User: The target, a transcription elongation factor from Candidatus Marsarchaeota, poses a mixed chemical problem: a stretch crowded with arginine and lysine, greasy loops and a leucine-rich helix. How does one nanobody accommodate them all?

Target: MGWIIGMGGRRRKRKIVLKTKRTPPKVFRCPICEGFPLRLDVEKDGAVTAKCAYCGLTKSFSVAAGSEPIDAYYALLSMLGGENLG

Starting nanobody: DVQLVESGGGLVHPGGSLRLSCAASGRTDSIDIMGWFRQAPGKDREFVAAILFKKGDPYYADSVQGRFTISRDNDKNSVYLQMNSLKPEDTAVYYCAAIVIILRGNSARLTYYWGRGTQVTVSS

The two are predicted to dock like this:
Amino acid sequence: MGWIIGMGGRRRKRKIVLKTKRTPPKVFRCPICEGFPLRLDVEKDGAVTAKCAYCGLTKSFSVAAGSEPIDAYYALLSMLGGENLG
Amino acid sequence: DVQLVESGGGLVHPGGSLRLSCAASGRTDSIDIMGWFRQAPGKDREFVAAILFKKGDPYYADSVQGRFTISRDNDKNSVYLQMNSLKPEDTAVYYCAAIVIILRGNSARLTYYWGRGTQVTVSS
């Protein structure tokens, strides 16, 4: 089965698009290792703890009080180097 | 697009060492994360190590922590994986990955790029 020789040999890229306004996901994959699920503990006051058991990602940060998990995930991506391109 | 080319694989005895290299070309200025995944025959792809390309923070799977070291050279758009104390369980095709993160208003896009892989075989 030459078709199944490896993920890199058949698919060169994969895109994941997330939005915060529609039916946003409540469970996420780790952007570092693709491990599932990424733990995002978002408290009422906006305190966030992000942890991935598979690669050791651990970040603590704050978002606006009452923020949804998708908003915390977005903030995490910004901390990892994501650039806002308008 | 981003193209990734791995090198440095080979055959080594248990306890030996290898150094993998991955060079990125194309639209490399937007790369946020680079790293390594591996796939052994009959198994799913698994994470090995990654590094925040601009900040340098490394991350490792538990199975390689303390034995493997990821590093980067931003001038050459390259990452390296120093693999020490190799075990037969490390035998796999090792794939380089690059991740581009784009934030746009209330949305995010993650694009994952993959190389063709390089074989690492650890055998007596």

Expert: It starts with its framework against the target's I32 and C33, CDR2 at target L80, and CDR3 running along both the helix and the basic stretch. Numbering is sequential along each chain, with no antibody scheme. All structures and outcomes here are computed, not measured. Each mutant is compared with the baseline, the best design so far.

User: In CDR3, G105 hydrogen-bonds through its backbone to target Y74, while L110 rests on target P31 and L77 and pairs backbones with target I16. Could G105L/L110M boost binding?

Expert: No, it is predicted to reduce binding. The pose shifts, L105 finds no stable partner, and M110 retains only target P31. Either substitution could be loosening the hold on the helix.

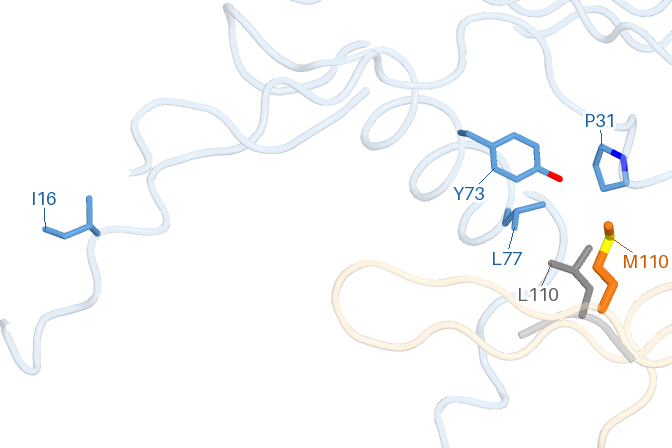
L110M near target I16, P31, Y73 and L77, with the old side chain gray, the new one orange and the target blue. Dashes in these pictures mark polar contacts in a single prediction; the text follows the consensus of the predictions, so the two can differ.

User: CDR2's L52 touches target L80. CDR3's L103 lies against target Y74, L77, S78 and G82 through N84. L52F/L103I: keep or toss?

Expert: Toss; predicted binding worsens sharply, and no reliable pose emerges. The added ring or the earlier side-chain branch may fit badly, but the pair cannot tell us which.

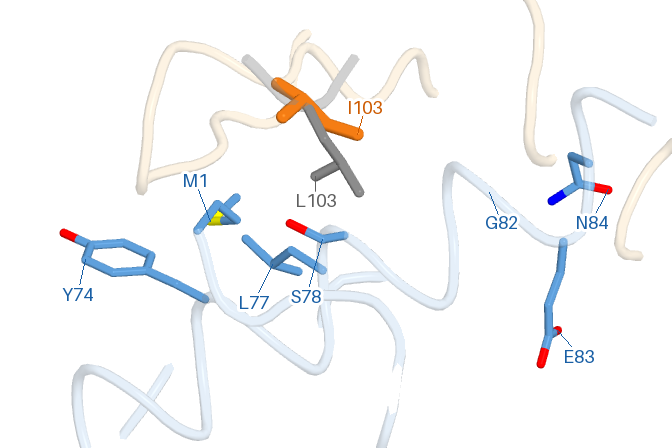
L103I beside target Y74, L77 and S78.

User: Tag L103F alone, at that same helix contact: better, worse or tie?

Expert: Worse in the predictions, again without a trustworthy pose. Phenylalanine is also hydrophobic, so leucine's size and shape probably matter here.

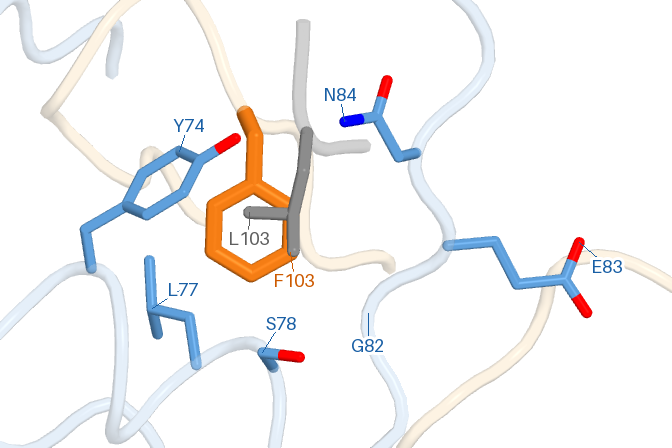
L103F laid onto the earlier pose, near target Y74, L77 and S78.

User: CDR3's R109 only grazes target K15, I16 and V17. Does R109N enhance binding?

Expert: Yes, it is predicted to, and it becomes the baseline. N109 settles against target K15 and V17, and the backbone bond to target Y74 passes from binder G105 to R104. Removing a positive charge beside a basic stretch plausibly eases repulsion.

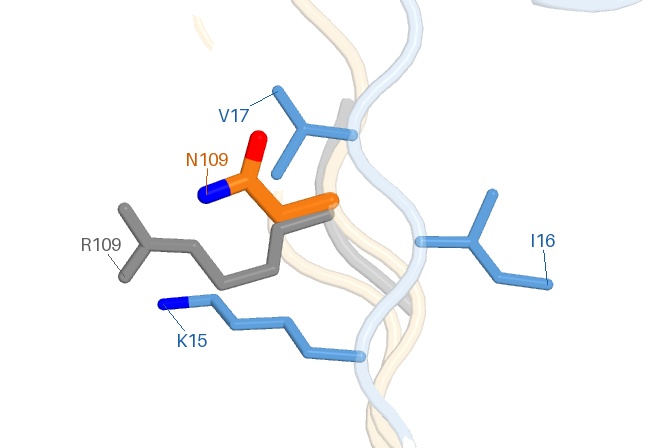
R109N alongside target K15, I16 and V17.

User: So CDR3's R104 now bonds to target Y74. True or false: R104T would cost some binding.

Expert: True, with a large predicted loss. T104 makes no lasting contact, and binder N106 loses its backbone pairing with target T20. Since the original bond uses the backbone, threonine's branching may act by bending the loop differently.

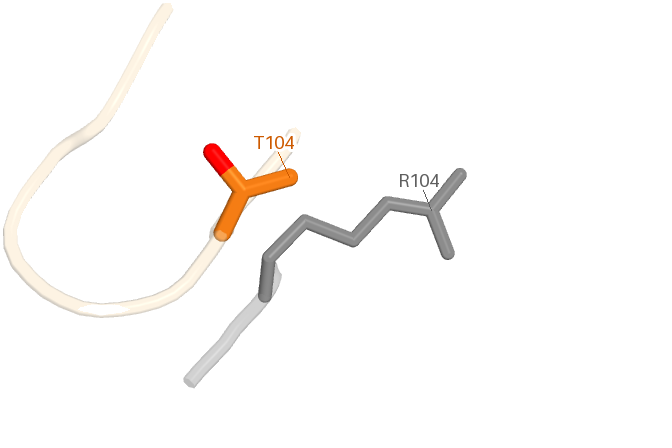
R104T, with the old binder laid onto the new pose and no target residue close enough to draw.

User: CDR3's T111 leans on target K13. Any binding benefit from T111E?

Expert: None; it is a predicted liability. Glutamate might seem a natural partner for lysine, yet E111 holds no steady contact. The pose moves, and the salt bridge from binder D1 to target K13 disappears. Nearby opposite charges do not guarantee a pairing.

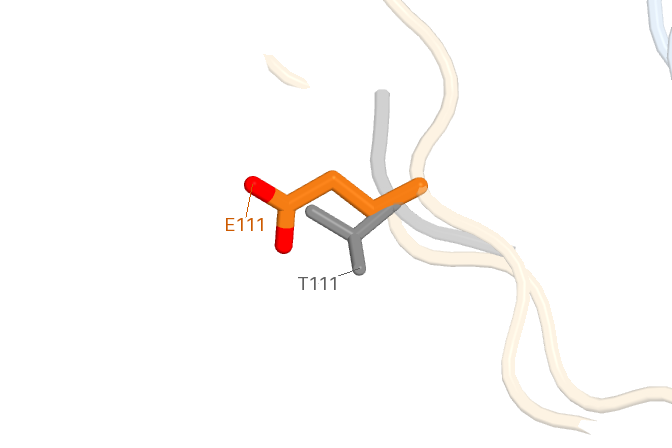
T111E, with the old binder laid onto the new pose and no target residue within drawing range.

User: CDR3's N106 hydrogen-bonds through its backbone to target T20. Could N106G boost binding?

Expert: No, it is expected to weaken binding. In a shifted pose, G106 bonds to target Y74 instead, while binder L103 loses that tyrosine. Glycine's flexibility may let the loop settle less favorably.

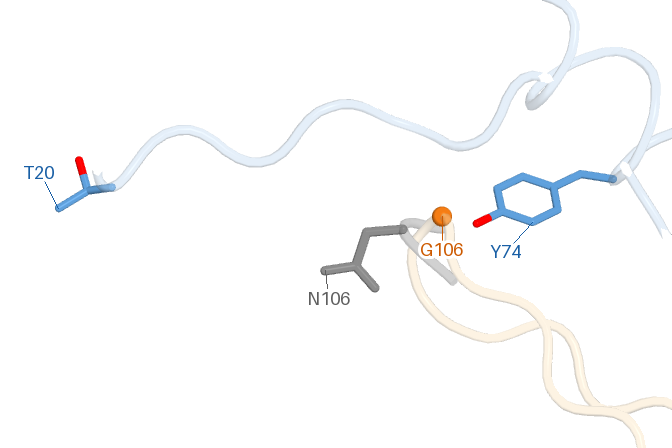
N106G with target T20 and Y74.

User: Back to L110, on target P31 and L77 and backbone-paired with target I16. L110F: keep or toss?

Expert: Toss; modelled binding falls steeply. F110 still reaches target P31 and L77, but the pairing goes and the binder shifts. This space seems to suit leucine's shape better than a rigid ring.

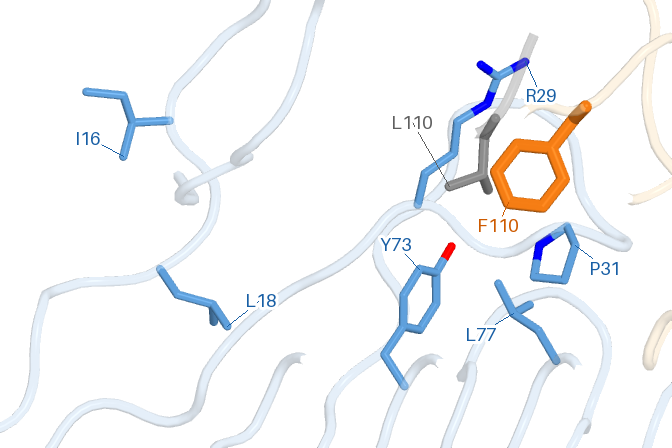
L110F among target I16, P31, Y73 and L77.

User: CDR1's D32 sits against target G81. Tag D32N: better, worse or tie?

Expert: A predicted tie, so the baseline stays. The amide adds a hydrogen bond to the backbone of target G81, while binder N106 lets go of target T20. Gains and losses may cancel, and the negative charge seems dispensable.

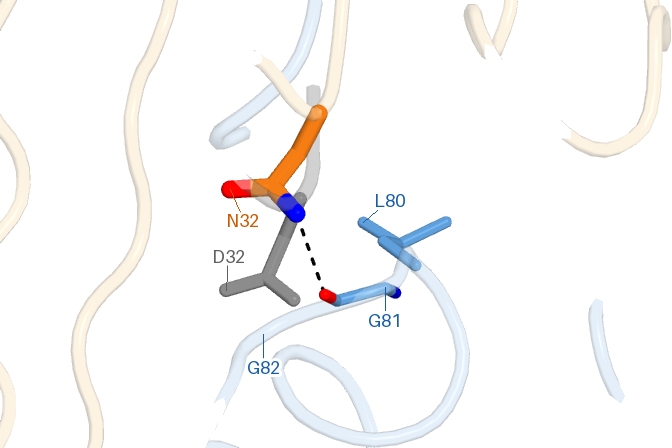
D32N near target L80, G81 and G82.

User: Does N106L, replacing the residue that bonds to target T20, enhance binding?

Expert: No, predicted binding declines. L106 touches target K19 and takes over binder A108's backbone pairing with target L18. As with glycine, the loop appears to realign, suggesting asparagine favors a more suitable conformation.

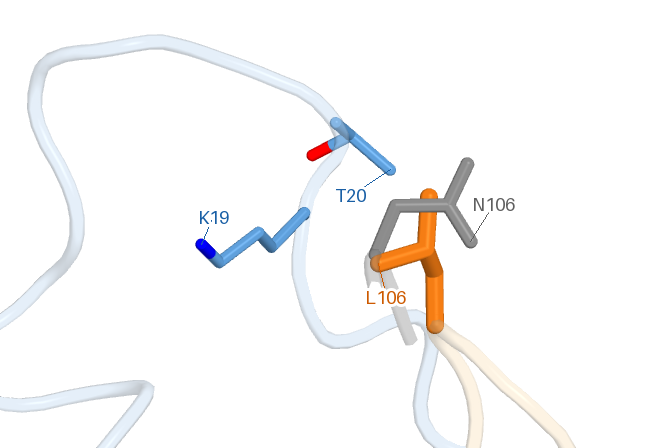
N106L beside target K19 and T20.

User: D32 touches target G81, and CDR3's I102 currently has no stable partner. True or false: D32N/I102L would cost some binding.

Expert: False; predicted binding is retained, without a gain, so neither is adopted. N32 again bonds to target G81, and L102 reaches target L85. Since D32N alone also ties, that extra hydrophobic contact seems worth little.

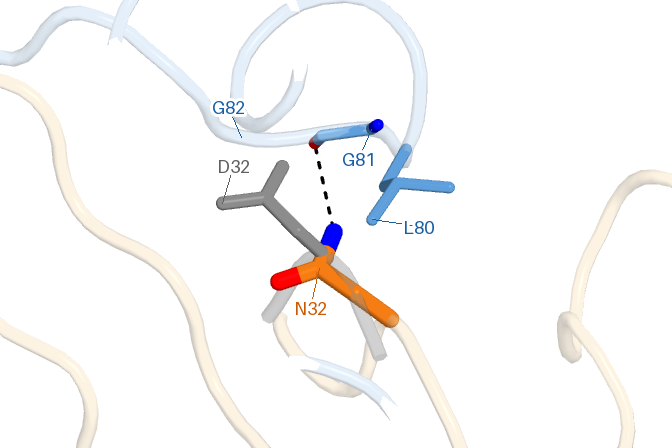
D32N, from the double mutant, with target L80, G81 and G82.

User: Any benefit from L52Y, at CDR2's contact with target L80?

Expert: None; it is a severe predicted liability, leaving no dependable pose. This single substitution suggests that an aromatic ring crowds the spot where the two leucines meet.

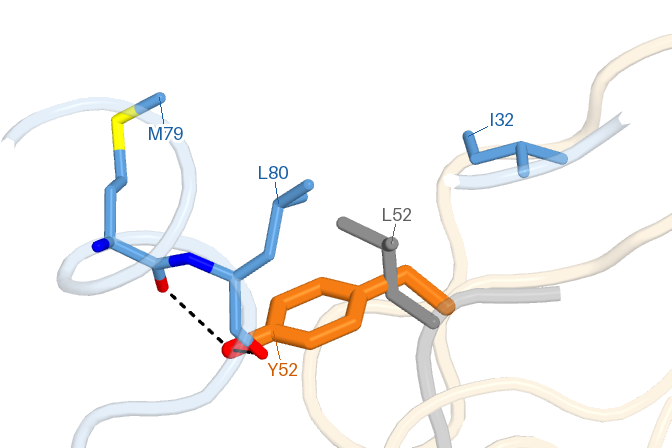
L52Y near target I32, M79 and L80.

User: CDR3's S107 brushes target L18 through T20 and Y74. Its Y112 touches target I16 and E34, pairs backbones with target R14, and bonds to the backbone of target P31. Could S107Y/Y112R boost binding?

Expert: Yes, it is predicted to, and both enter the baseline. The pose shifts and Y107 meets target Y74. R112 gives up the backbone pairing, keeps the bond to target P31, and forms a salt bridge with target E34. That charge match is an appealing explanation, though this mutant cannot divide the credit.

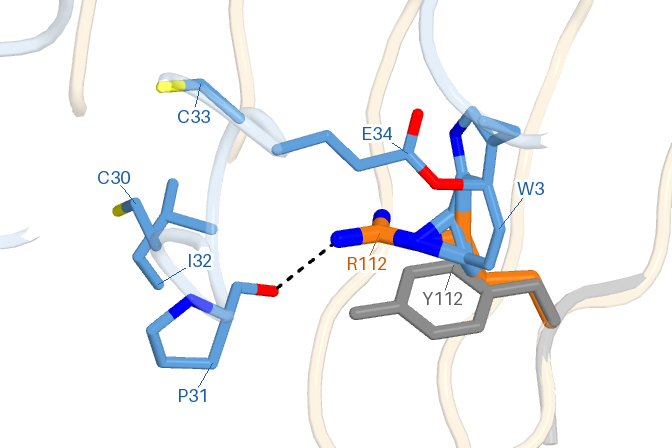
Y112R near target P31, I32, C33 and E34, with the old binder laid onto the new pose.

User: CDR3's I99 makes only glancing contact with target P31 and I32. I99L: keep or toss?

Expert: Keep; predicted binding improves, giving a new baseline. L99 sits against target P31, perhaps because branching farther from the backbone fits the proline ring better. As the pose adjusts, binder L103 regains target Y74 and L77, while Y107 leaves the tyrosine.

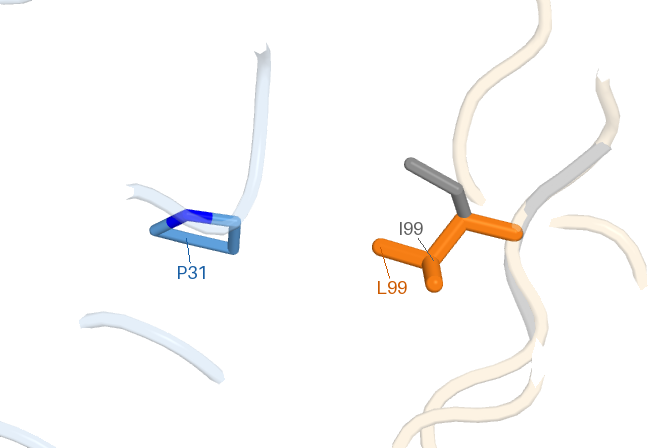
I99L beside target P31, with the old binder laid onto the new pose.

User: CDR3's Y113 has no persistent target contact now. Tag Y113F: better, worse or tie?

Expert: A tie in the predictions, so tyrosine stays. F113 is equally unengaged, and the hydroxyl apparently contributes little.

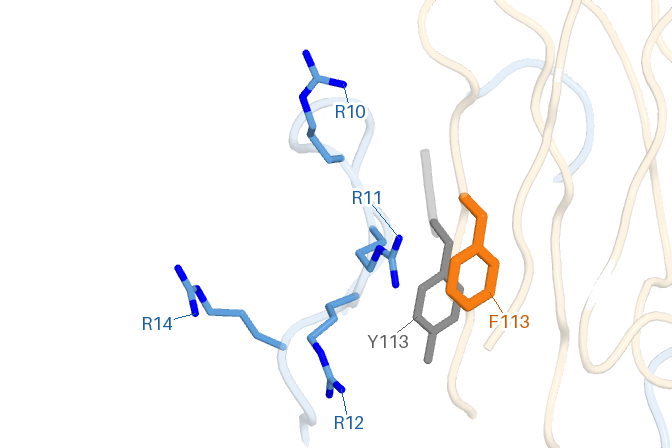
Y113F near target R10, R11, R12 and R14.

User: CDR2's K55 hydrogen-bonds to the backbone of target M79. Does K55D enhance binding?

Expert: No, predicted binding is about level, and the baseline stands. D55 merely skims target K59, while binder K54 takes over the bond to target M79. That stand-in may explain why reversing the charge is tolerated.

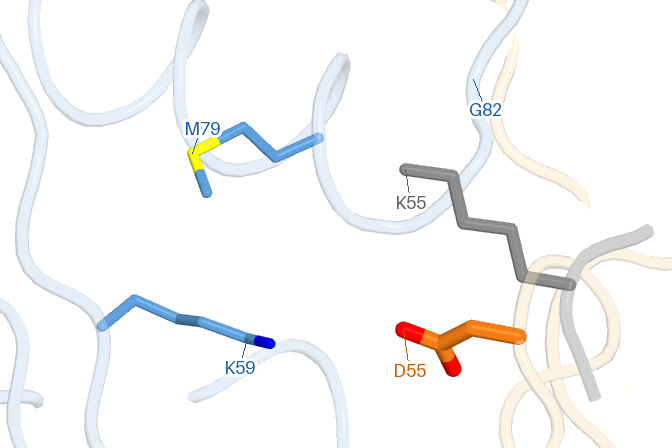
K55D with target K59, M79 and G82.

User: True or false: D32F, at CDR1's contact with target G81, would cost some binding.

Expert: True, binding is predicted to drop. F32 spreads over target L77, L80 and G81, but the pose moves, binder L110 loses target P31, and R104 loses target Y74. The ring's new contacts seem to displace more useful ones.

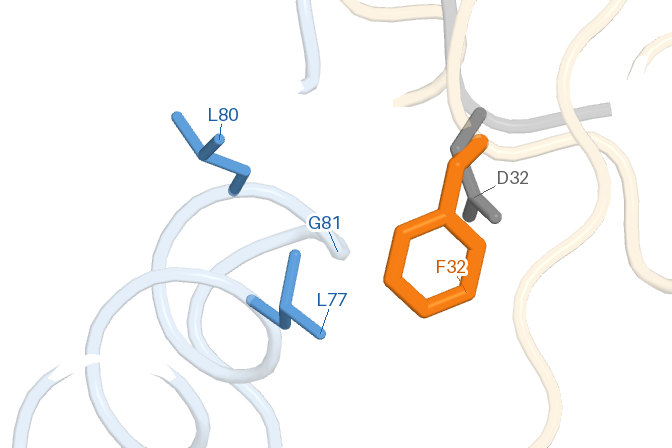
D32F against target L77, L80 and G81.

User: L52 still touches target L80, and L110 touches target P31 and L77. Any benefit from L52W/L110I?

Expert: None; the predicted loss is large, and no pose is credible. Tryptophan fits the pattern of poorly tolerated rings at binder position 52, but isoleucine's share is unknown.

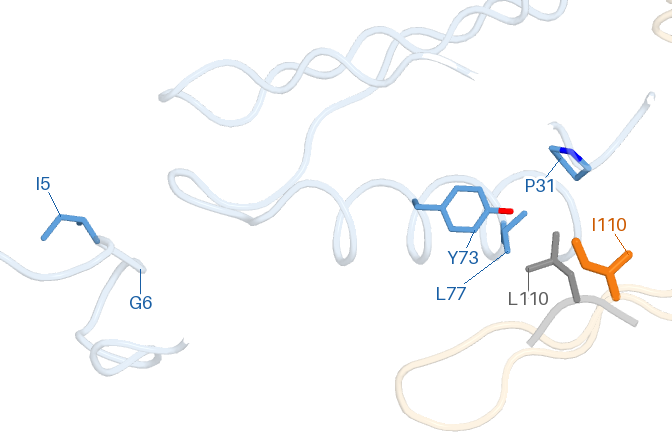
L110I near target P31, Y73 and L77.

User: R112 bridges to target E34 and bonds to the backbone of target P31. Could R112Y boost binding?

Expert: No, it is predicted to weaken binding greatly. The pose shifts, and Y112 recovers its contacts with target R14 and I16 but cannot form the salt bridge. This isolates arginine's value in the current background and supports the charge explanation.

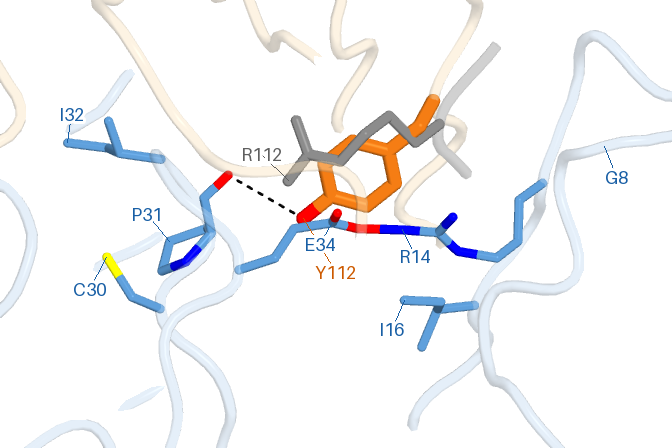
R112Y among target R14, I16, P31 and E34.

User: Which design comes out best, and what does this target want?

Expert: The best carries I99L/S107Y/R109N/Y112R. It has a confidently modelled interface and is predicted to bind far better than the start.

Its sequence: DVQLVESGGGLVHPGGSLRLSCAASGRTDSIDIMGWFRQAPGKDREFVAAILFKKGDPYYADSVQGRFTISRDNDKNSVYLQMNSLKPEDTAVYYCAALVIILRGNYANLTRYWGRGTQVTVSS

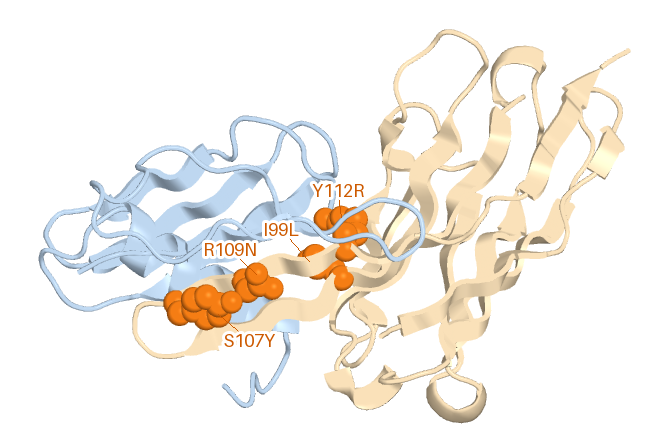
The final complex, with the target pale blue, the binder pale orange and the side chains that differ from the start as orange spheres.

The predictions favor a hydrophobic fit built on leucines: binder L52 on target L80, L99 on target P31, L103 on target Y74, L77 and S78, and L110 on target P31 and L77. Beside these, they favor arginine at binder 112 to pair with target E34.

They also favor keeping binder R104 and N106, probably for loop shape, and neutral asparagine over arginine at 109. Binder F37, F47 and Y59 cover the target's I32/C33 loop, and D57 bridges to target K59, though those positions are untested. Y107's own contribution remains unproven.

Binder positions 55, 102 and 113 tolerate the substitutions tried. The predictions argue against aromatic rings at binder 32, 52, 103 and 110, against glutamate at 111, and against trusting extra contacts that shift CDR3 away from its hold on the helix and target P31.